# Side-chain changes in a minibinder against Corynebacterium chorismate mutase

The site on Corynebacterium chorismate mutase poses a problem of mixed chemistry. Its helices display nonpolar side chains among arginines and glutamates, so a binder must cover hydrocarbon surface while accommodating charges that prefer water.

Target sequence: MSFMSDSRDNNLEIRMPSGTDDPLSDAEIQEYRKEIDRLNRVILDAVKRRTEVAQAIGKTRMGSGGTRLVHTREVAIINQFREELGEEGPVLAGVLLRLGRGKLG

Starting 82-residue minibinder: SIAEAILKSYENHPPEVTAERLKSFISALKELKKIPGGEKEARRLIITIGTYYKYRIENYDDFSEEERKELEKKLKELEALQ

Predicted structure:
């Protein structure tokens, strides 16, 4: 069995209750919370890795004026997050950009 | 549409971050809010444009003190439209 199988999507099937007729059971809620905890770990690890990669790129660049390609990439990232996550997407992307830039100026 | 024109202008390449452009966005966003269904699109654009401008102002040092002061004033005006 692959040791990497834990990094794949969970097979948990999400049931969406339609009102008070079919609420999630306590057991289902606990399983859904366990999935949220798993996803939080995946997200945190990805953000830490993204931050390392972005900071390495920034340290490699000699940056003063003439940074059009950098700004174009940053706008594209914000737009990608807007398109995929809706109105909260740009806020999340802004935090990721700040983390990845660090104190480069 | 007005929303599409605002988004395309914001995505201009390379994106310019100036108080004059913010003033233009604010004016167009006010007009968008007057159209049925436009308030939701305006809020979405305010958040998008505001996030990028704030990120640039706070994390880059290629603005003069005068530019930064004007940008901060206009950014507050943009955020008040939400």
């Amino acid at each position: 069995m692959s040791f990497m199988s834990d990094s794949r999507d969970n097979n948990l099937e999400i049931r969406m209750p339609s009102g008070t007729d079919d609420p999630l059971s306590d057991a289902e809620i606990q399983e859904y919370r366990k999935e949220i905890d798993r996803l939080n770990r995946v997200i945190l690890d990805a953000v830490k890795r993204r931050t390392e990669v972005a900071q390495a790129i920034g340290k490699t660049r000699m940056g003063s004026g003439g940074t059009r390609l950098v700004h174009t990439r940053e706008v594209a990232i914000i737009n990608q997050f807007r398109e995929e996550l809706g109105e909260e997407g740009p806020v999340l992307a802004g935090v990721l950009l700040r983390l990845g830039r660090g104190k480069l100026g | 549409s007005i929303a599409e024109a605002i988004l395309k202008s914001y995505e201009n390449h390379p994106p310019e971050v100036t108080a004059e452009r913010l003033k233009s966005f604010i004016s167009a966003l006010k007009e968008l809010k007057k159209i049925p269904g436009g308030e939701k699109e305006a809020r979405r654009l305010i958040i998008t444009i505001g996030t990028y401008y704030k990120y640039r102002i706070e994390n880059y040092d290629d603005f003069s003190e005068e530019e930064r002061k004007e940008l901060e004033k206009k950014l507050k005006e943009l955020e008040a439209l939400q």

All structures and outcomes here are predictions from models, and none has been tested by experiment. Each mutant is built on and compared with the reference, the best design up to that point.

## 1. P14W and Y55W

Binder loop residue P14 grazes target T72, while Y55 in binder helix 3 hydrogen-bonds to target E74 and lies against L97 and R98. Together, the changes seem to hurt predicted binding greatly and are dropped. No reliable bound structure emerges. Either bulky indole may fit poorly, but their effects cannot be separated.

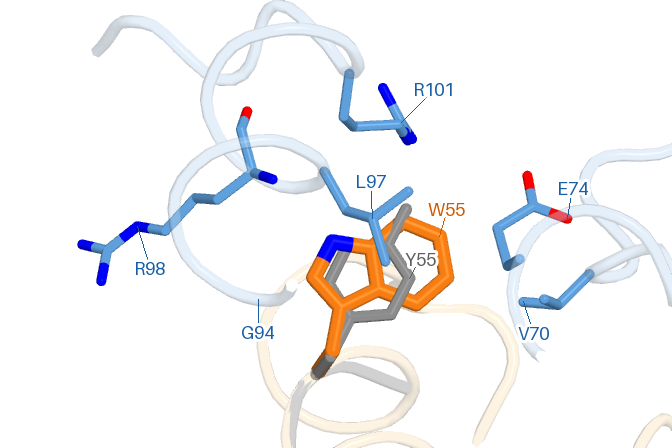
Y55W with target E74, L97, R98 and R101, showing the old side chain in gray, the new in orange and target residues in blue. Only one of the repeated predictions is pictured each time, with dashes for its possible hydrogen bonds; some don't hold up in repeat predictions, and the text doesn't count them.

## 2. H13Y and Y60E

H13 in binder helix 1 has no stable target contact, whereas loop residue Y60 touches target H71 and hydrogen-bonds to E74 and R101. Next to the reference, this mutant is predicted to bind worse and is set aside. Its placement is uncertain. Loss of the phenol at position 60 is a plausible cause, although H13Y may contribute.

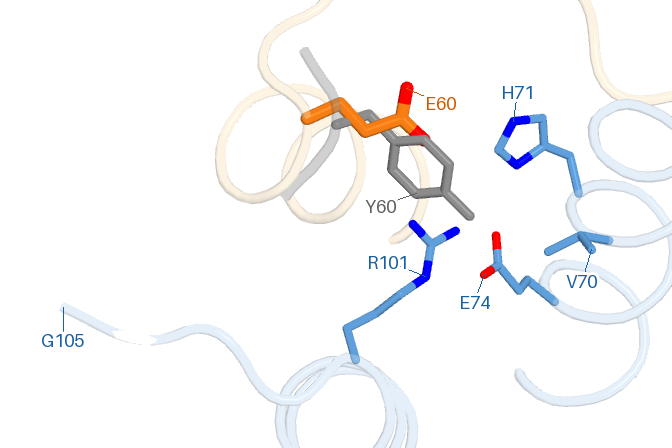
Y60E with target H71, E74 and R101.

## 3. R44S

R44 in binder helix 3 holds a positive charge near target R82. What R44S does is improve predicted binding, and this mutant becomes the reference. Serine makes only glancing contact with R82, so the gain probably comes from relieving repulsion.

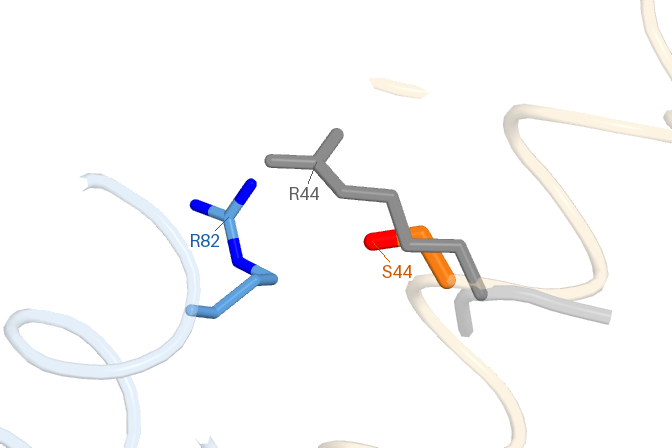
R44S with target R82.

## 4. R56H

R56 in binder helix 3 rests against target H71. R56H pushes predicted binding sharply downward and is discarded. Histidine touches target H71 and E74, but binder Y60 loses its hydrogen bond to E74 and binder P15 leaves H71. The short, rigid side chain may disturb its neighbors' fit.

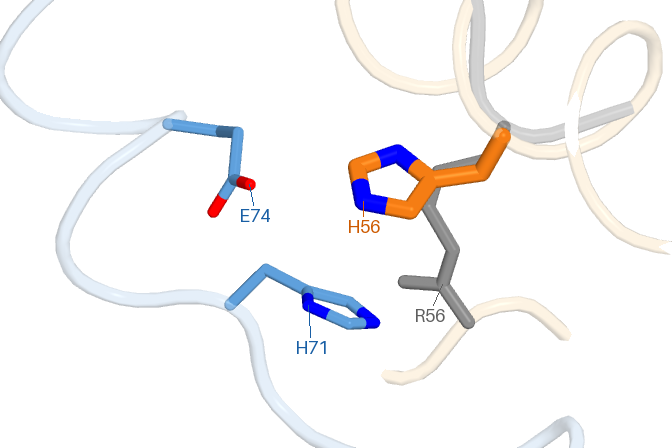
R56H with target H71 and E74.

## 5. Y60R

Binder Y60 lies against target H71, E74 and R101, hydrogen-bonding to the glutamate and arginine. Y60R is predicted to be highly unfavorable and is not kept. The complex cannot be modelled with confidence. A positive charge beside target R101 may be a poor substitute for a neutral phenol.

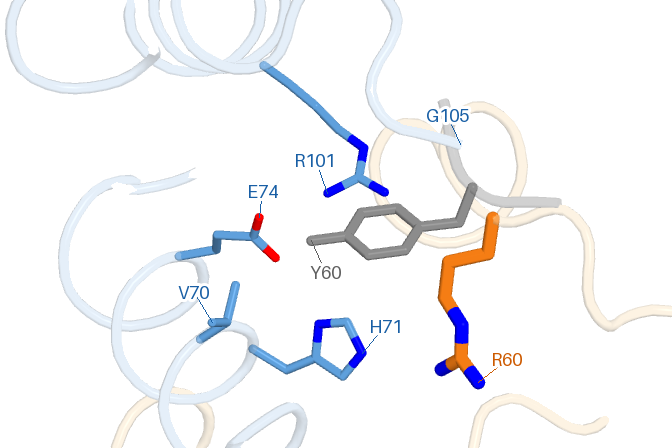
Y60R, with the mutant superimposed on the earlier design's pose, beside target H71, E74 and R101.

## 6. T51M and D61T

T51 in binder helix 3 touches target P90, and binder loop residue D61 touches target G105. There is reason to expect that these changes weaken binding, so the reference stands. Methionine spreads across target I78, P90, V91 and G94, while T61 has no steady partner and binder P15 leaves target H71. These losses may outweigh the added packing, or methionine may be too long.

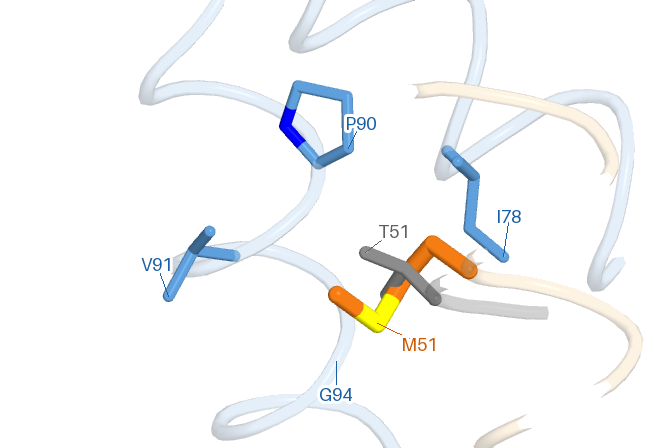
T51M with target I78, P90, V91 and G94.

## 7. Y52S

Y52 in binder helix 3 covers target V75 and I78. The Y52S change seems to hurt predicted binding severely and is dropped. Serine scarcely reaches either residue, and binder P15 and R56 lose contact with target H71. The ring probably supplies the bulk needed to bury this nonpolar patch.

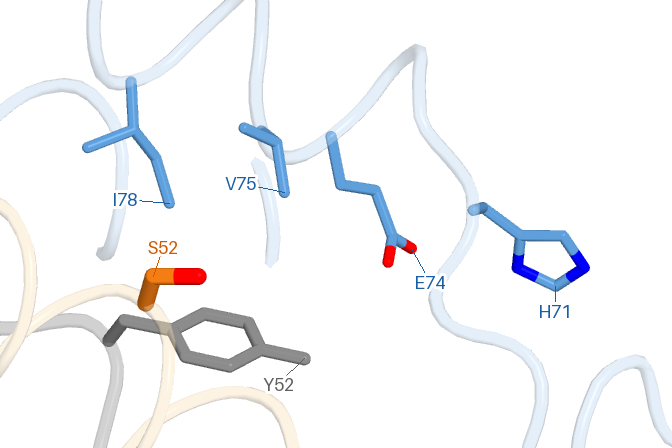
Y52S with target H71, E74, V75 and I78.

## 8. P14A and T51V

In the reference, binder P14 brushes target R68 and binder T51 meets target P90. This mutant is predicted to bind better, and both changes are carried forward alongside R44S. A14 settles against target H71 and V75, V51 contacts target P90 and V91, and binder E16 gains a salt bridge to target R68. Alanine may let the loop sit closer, while valine replaces a hydroxyl with a methyl suited to nonpolar neighbors. Neither change can be credited alone.

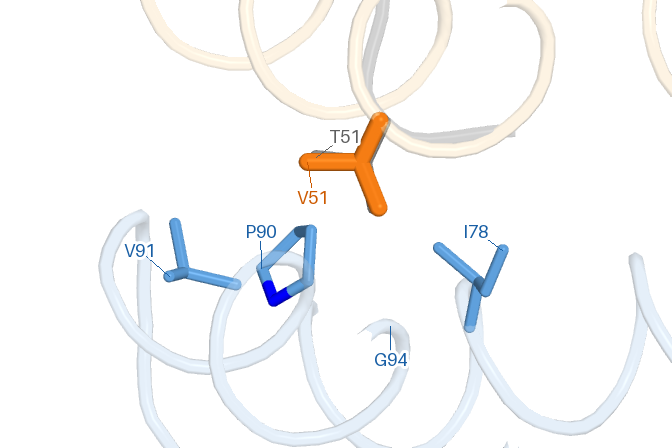
T51V with target I78, P90, V91 and G94.

## 9. Y10R

Y10 in binder helix 1 leans on target V75. What Y10R does is greatly reduce predicted binding, leaving the reference in place. Arginine finds no lasting contact, binder E11 and A14 leave V75, and E11 loses its hydrogen bond to target N79. The aromatic ring likely helps seat this whole segment.

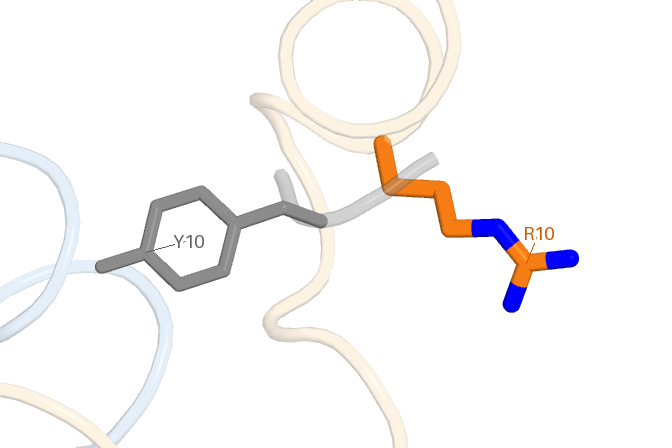
Y10R, with the old binder superimposed on the new pose.

## 10. Y52P

Proline replaces binder Y52, which sits over target V75 and I78. Y52P drives predicted binding steeply downward and is discarded. No dependable binding geometry is found. Proline removes both the aromatic ring and a backbone hydrogen-bond donor, so it may distort helix 3 as well as uncover the patch.

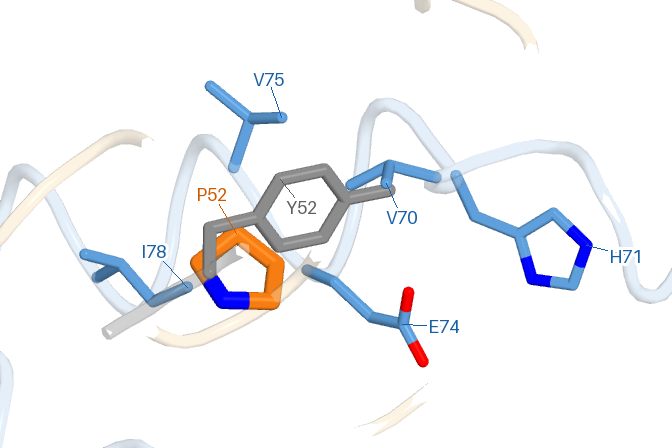
Y52P with target H71, E74, V75 and I78.

## 11. T48E

T48 in binder helix 3 contacts target R82. T48E is computed to be unfavorable and is not retained. Glutamate touches target I78, N79, R82 and P90 without forming a salt bridge, and binder E11 and A14 leave target V75. Partly burying an unpaired charge may cost more than the extra contact returns.

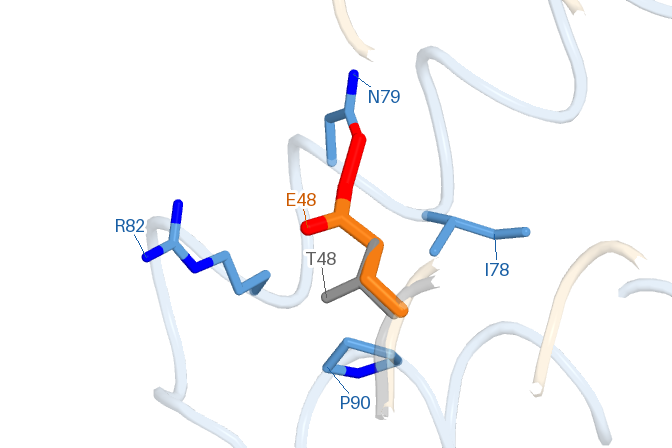
T48E with target I78, N79, R82 and P90.

## 12. N59V

N59 in binder helix 3 touches target R98 and makes a backbone hydrogen bond to R101. There is reason to expect that N59V leaves binding about the same, and the reference stays. Valine lies against target R101, which loses its hydrogen bond to binder Y60, while binder E58 gains a salt bridge to target R98. The gains and losses may roughly cancel.

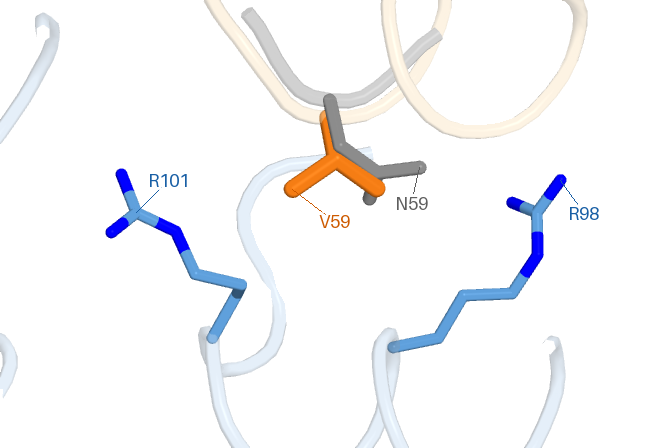
N59V with target R98 and R101.

## 13. Y55E

Binder Y55 hydrogen-bonds to target E74 and nestles among L97, R98 and R101. The Y55E change seems to damage predicted binding heavily and is dropped. Glutamate forms salt bridges with target R98 and R101 but gives up E74 and L97. Ion pairs apparently cannot replace the ring's packing and its hydroxyl donor.

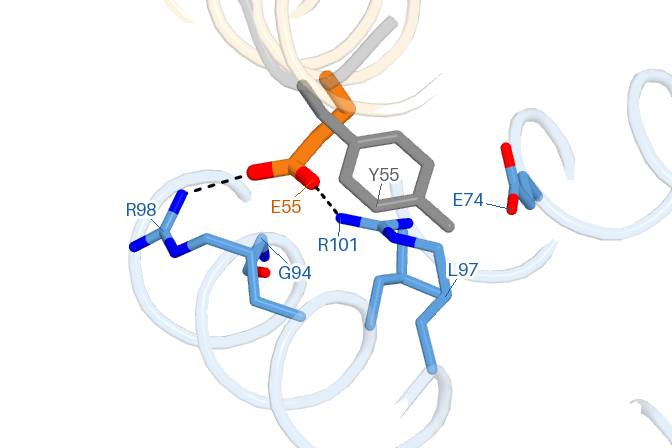
Y55E with target E74, L97, R98 and R101.

## 14. E16W and Y52L

Binder loop residue E16 pairs with target R68, and binder Y52 covers target V75 and I78. Next to the reference, this mutant is predicted to bind far worse and is set aside. Tryptophan trades the salt bridge for contact with target T67, R68 and H71, while leucine still touches V75 and I78. The lost ion pair, the smaller side chain at position 52, or both may be responsible.

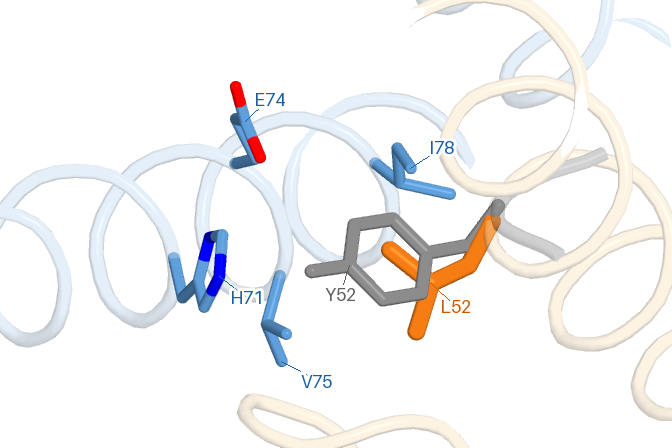
Y52L with target H71, E74, V75 and I78.

## 15. E11Y and Y60I

E11 in binder helix 1 touches target V75 and hydrogen-bonds to N79, while binder Y60 bridges target E74 and R101. What the pair does is leave predicted binding roughly as it was, so the reference is kept. Y11 retains the N79 hydrogen bond and extends to target A76, whereas I60 has no persistent contact. Gains along helix 1 may offset the loss, or position 60 may tolerate an uncharged replacement.

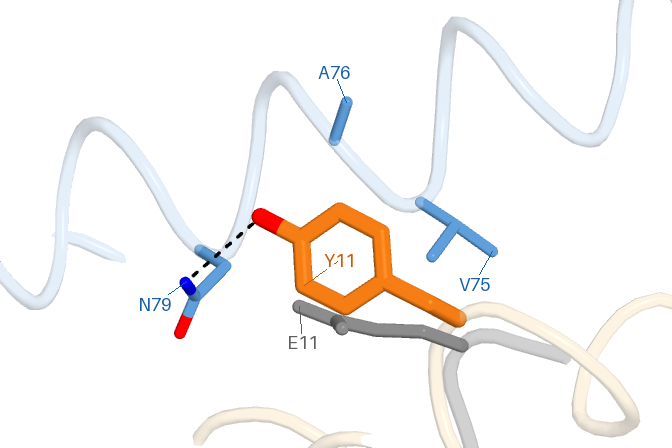
E11Y with target V75, A76 and N79.

## 16. A14T

Binder A14 fits against target H71 and V75. A14T pushes predicted binding far downward and is discarded. Threonine holds no steady contact, and binder P15 and E16 both lose target R68. Its branched, polar side chain probably keeps the loop from approaching as closely.

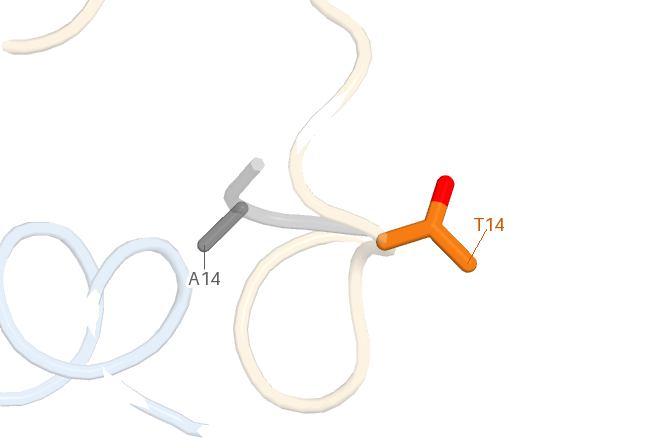
A14T, with the old binder superimposed on the new pose.

## 17. E16D and R56K

Binder E16 forms a salt bridge with target R68, and binder R56 rests on target H71. These charge-preserving changes are predicted to be unfavorable and are not kept. Aspartate loses R68. Lysine hydrogen-bonds to H71 and pairs with target E74, but binder Y60 stops packing against both. Shorter reach at position 16 or competition with Y60 could explain the decline.

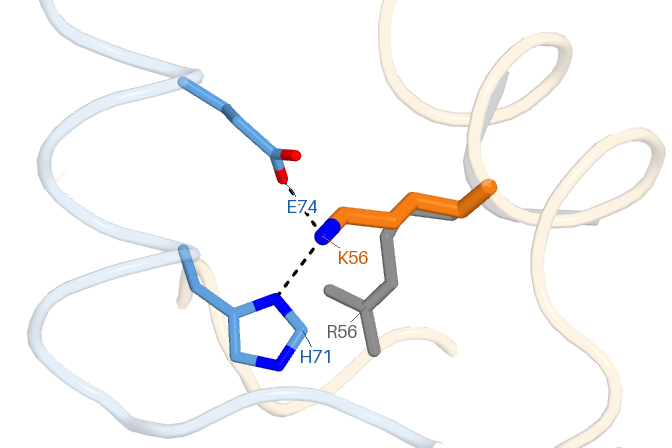
R56K with target H71 and E74.

## 18. T48H and N59W

Binder T48 meets target R82, while binder N59 contacts target R98 and R101. There is reason to expect that these changes make binding much weaker, and the reference stands. Histidine adds contact with target I78 and N79, tryptophan reaches target G102 and K103, and binder Y60 no longer packs against target E74. The contacts do not readily explain so large a drop.

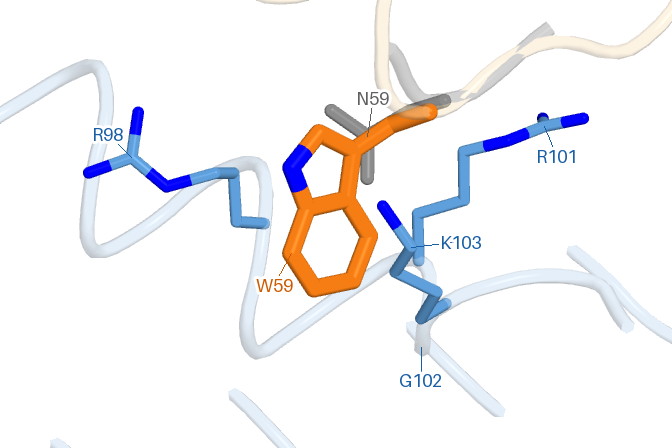
N59W with target R98, R101, G102 and K103.

## 19. Y10S

Serine replaces binder Y10, which lies against target V75. The change seems to hurt predicted binding greatly and is dropped. Serine only skims V75, binder E11 loses its hydrogen bond to target N79, and binder A14 leaves target H71. As with Y10R, removing the ring appears to loosen the neighboring contacts.

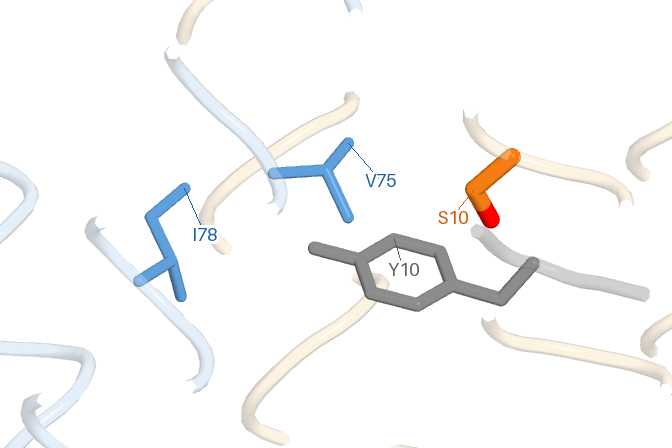
Y10S with target V75 and I78.

## The best design and what the target favors

The best design is mutant 8, which carries P14A, R44S and T51V. It has a confidently modelled interface and is predicted to bind far better than the starting design.

Final sequence: SIAEAILKSYENHAPEVTAERLKSFISALKELKKIPGGEKEARSLIITIGVYYKYRIENYDDFSEEERKELEKKLKELEALQ

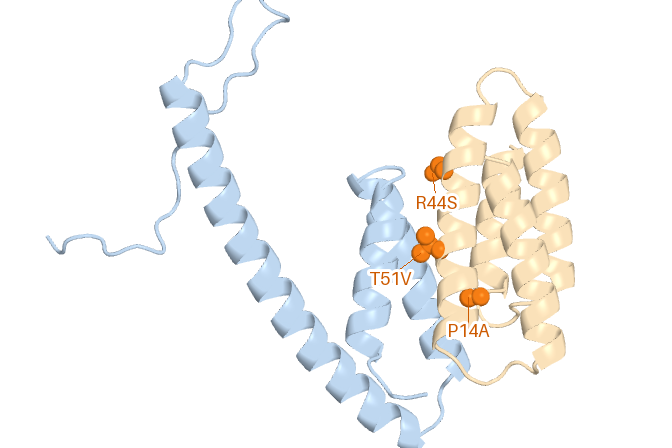
The whole final complex, with the target pale blue, the binder pale orange and the side chains that differ from the start as orange spheres.

The predictions favor aromatic side chains over the target's nonpolar surface: binder Y10 on target V75, Y52 across V75 and I78, and Y55 against L97 and R98 with a hydrogen bond to E74. The small or charged replacements tried at these positions fare poorly, as does proline in helix 3.

Around this core, they favor a small alanine at binder position 14 and a neutral residue such as serine at 44, which avoids a positive charge beside target R82. Valine at 51 against target P90 and V91, and glutamate at 16 within reach of target R68, also appear suitable, although both are varied only in paired changes. Binder T48 and R56 outperform their single replacements. Tyrosine at 60 suits target E74 and R101, and mutants with a charge there do worse, though isoleucine is tolerated alongside E11Y. Position 59 accepts valine.

Extra bulk or new salt bridges do not by themselves raise predicted affinity. The models favor side chains that fit while leaving the core tyrosines and the loop after helix 1 seated on the target.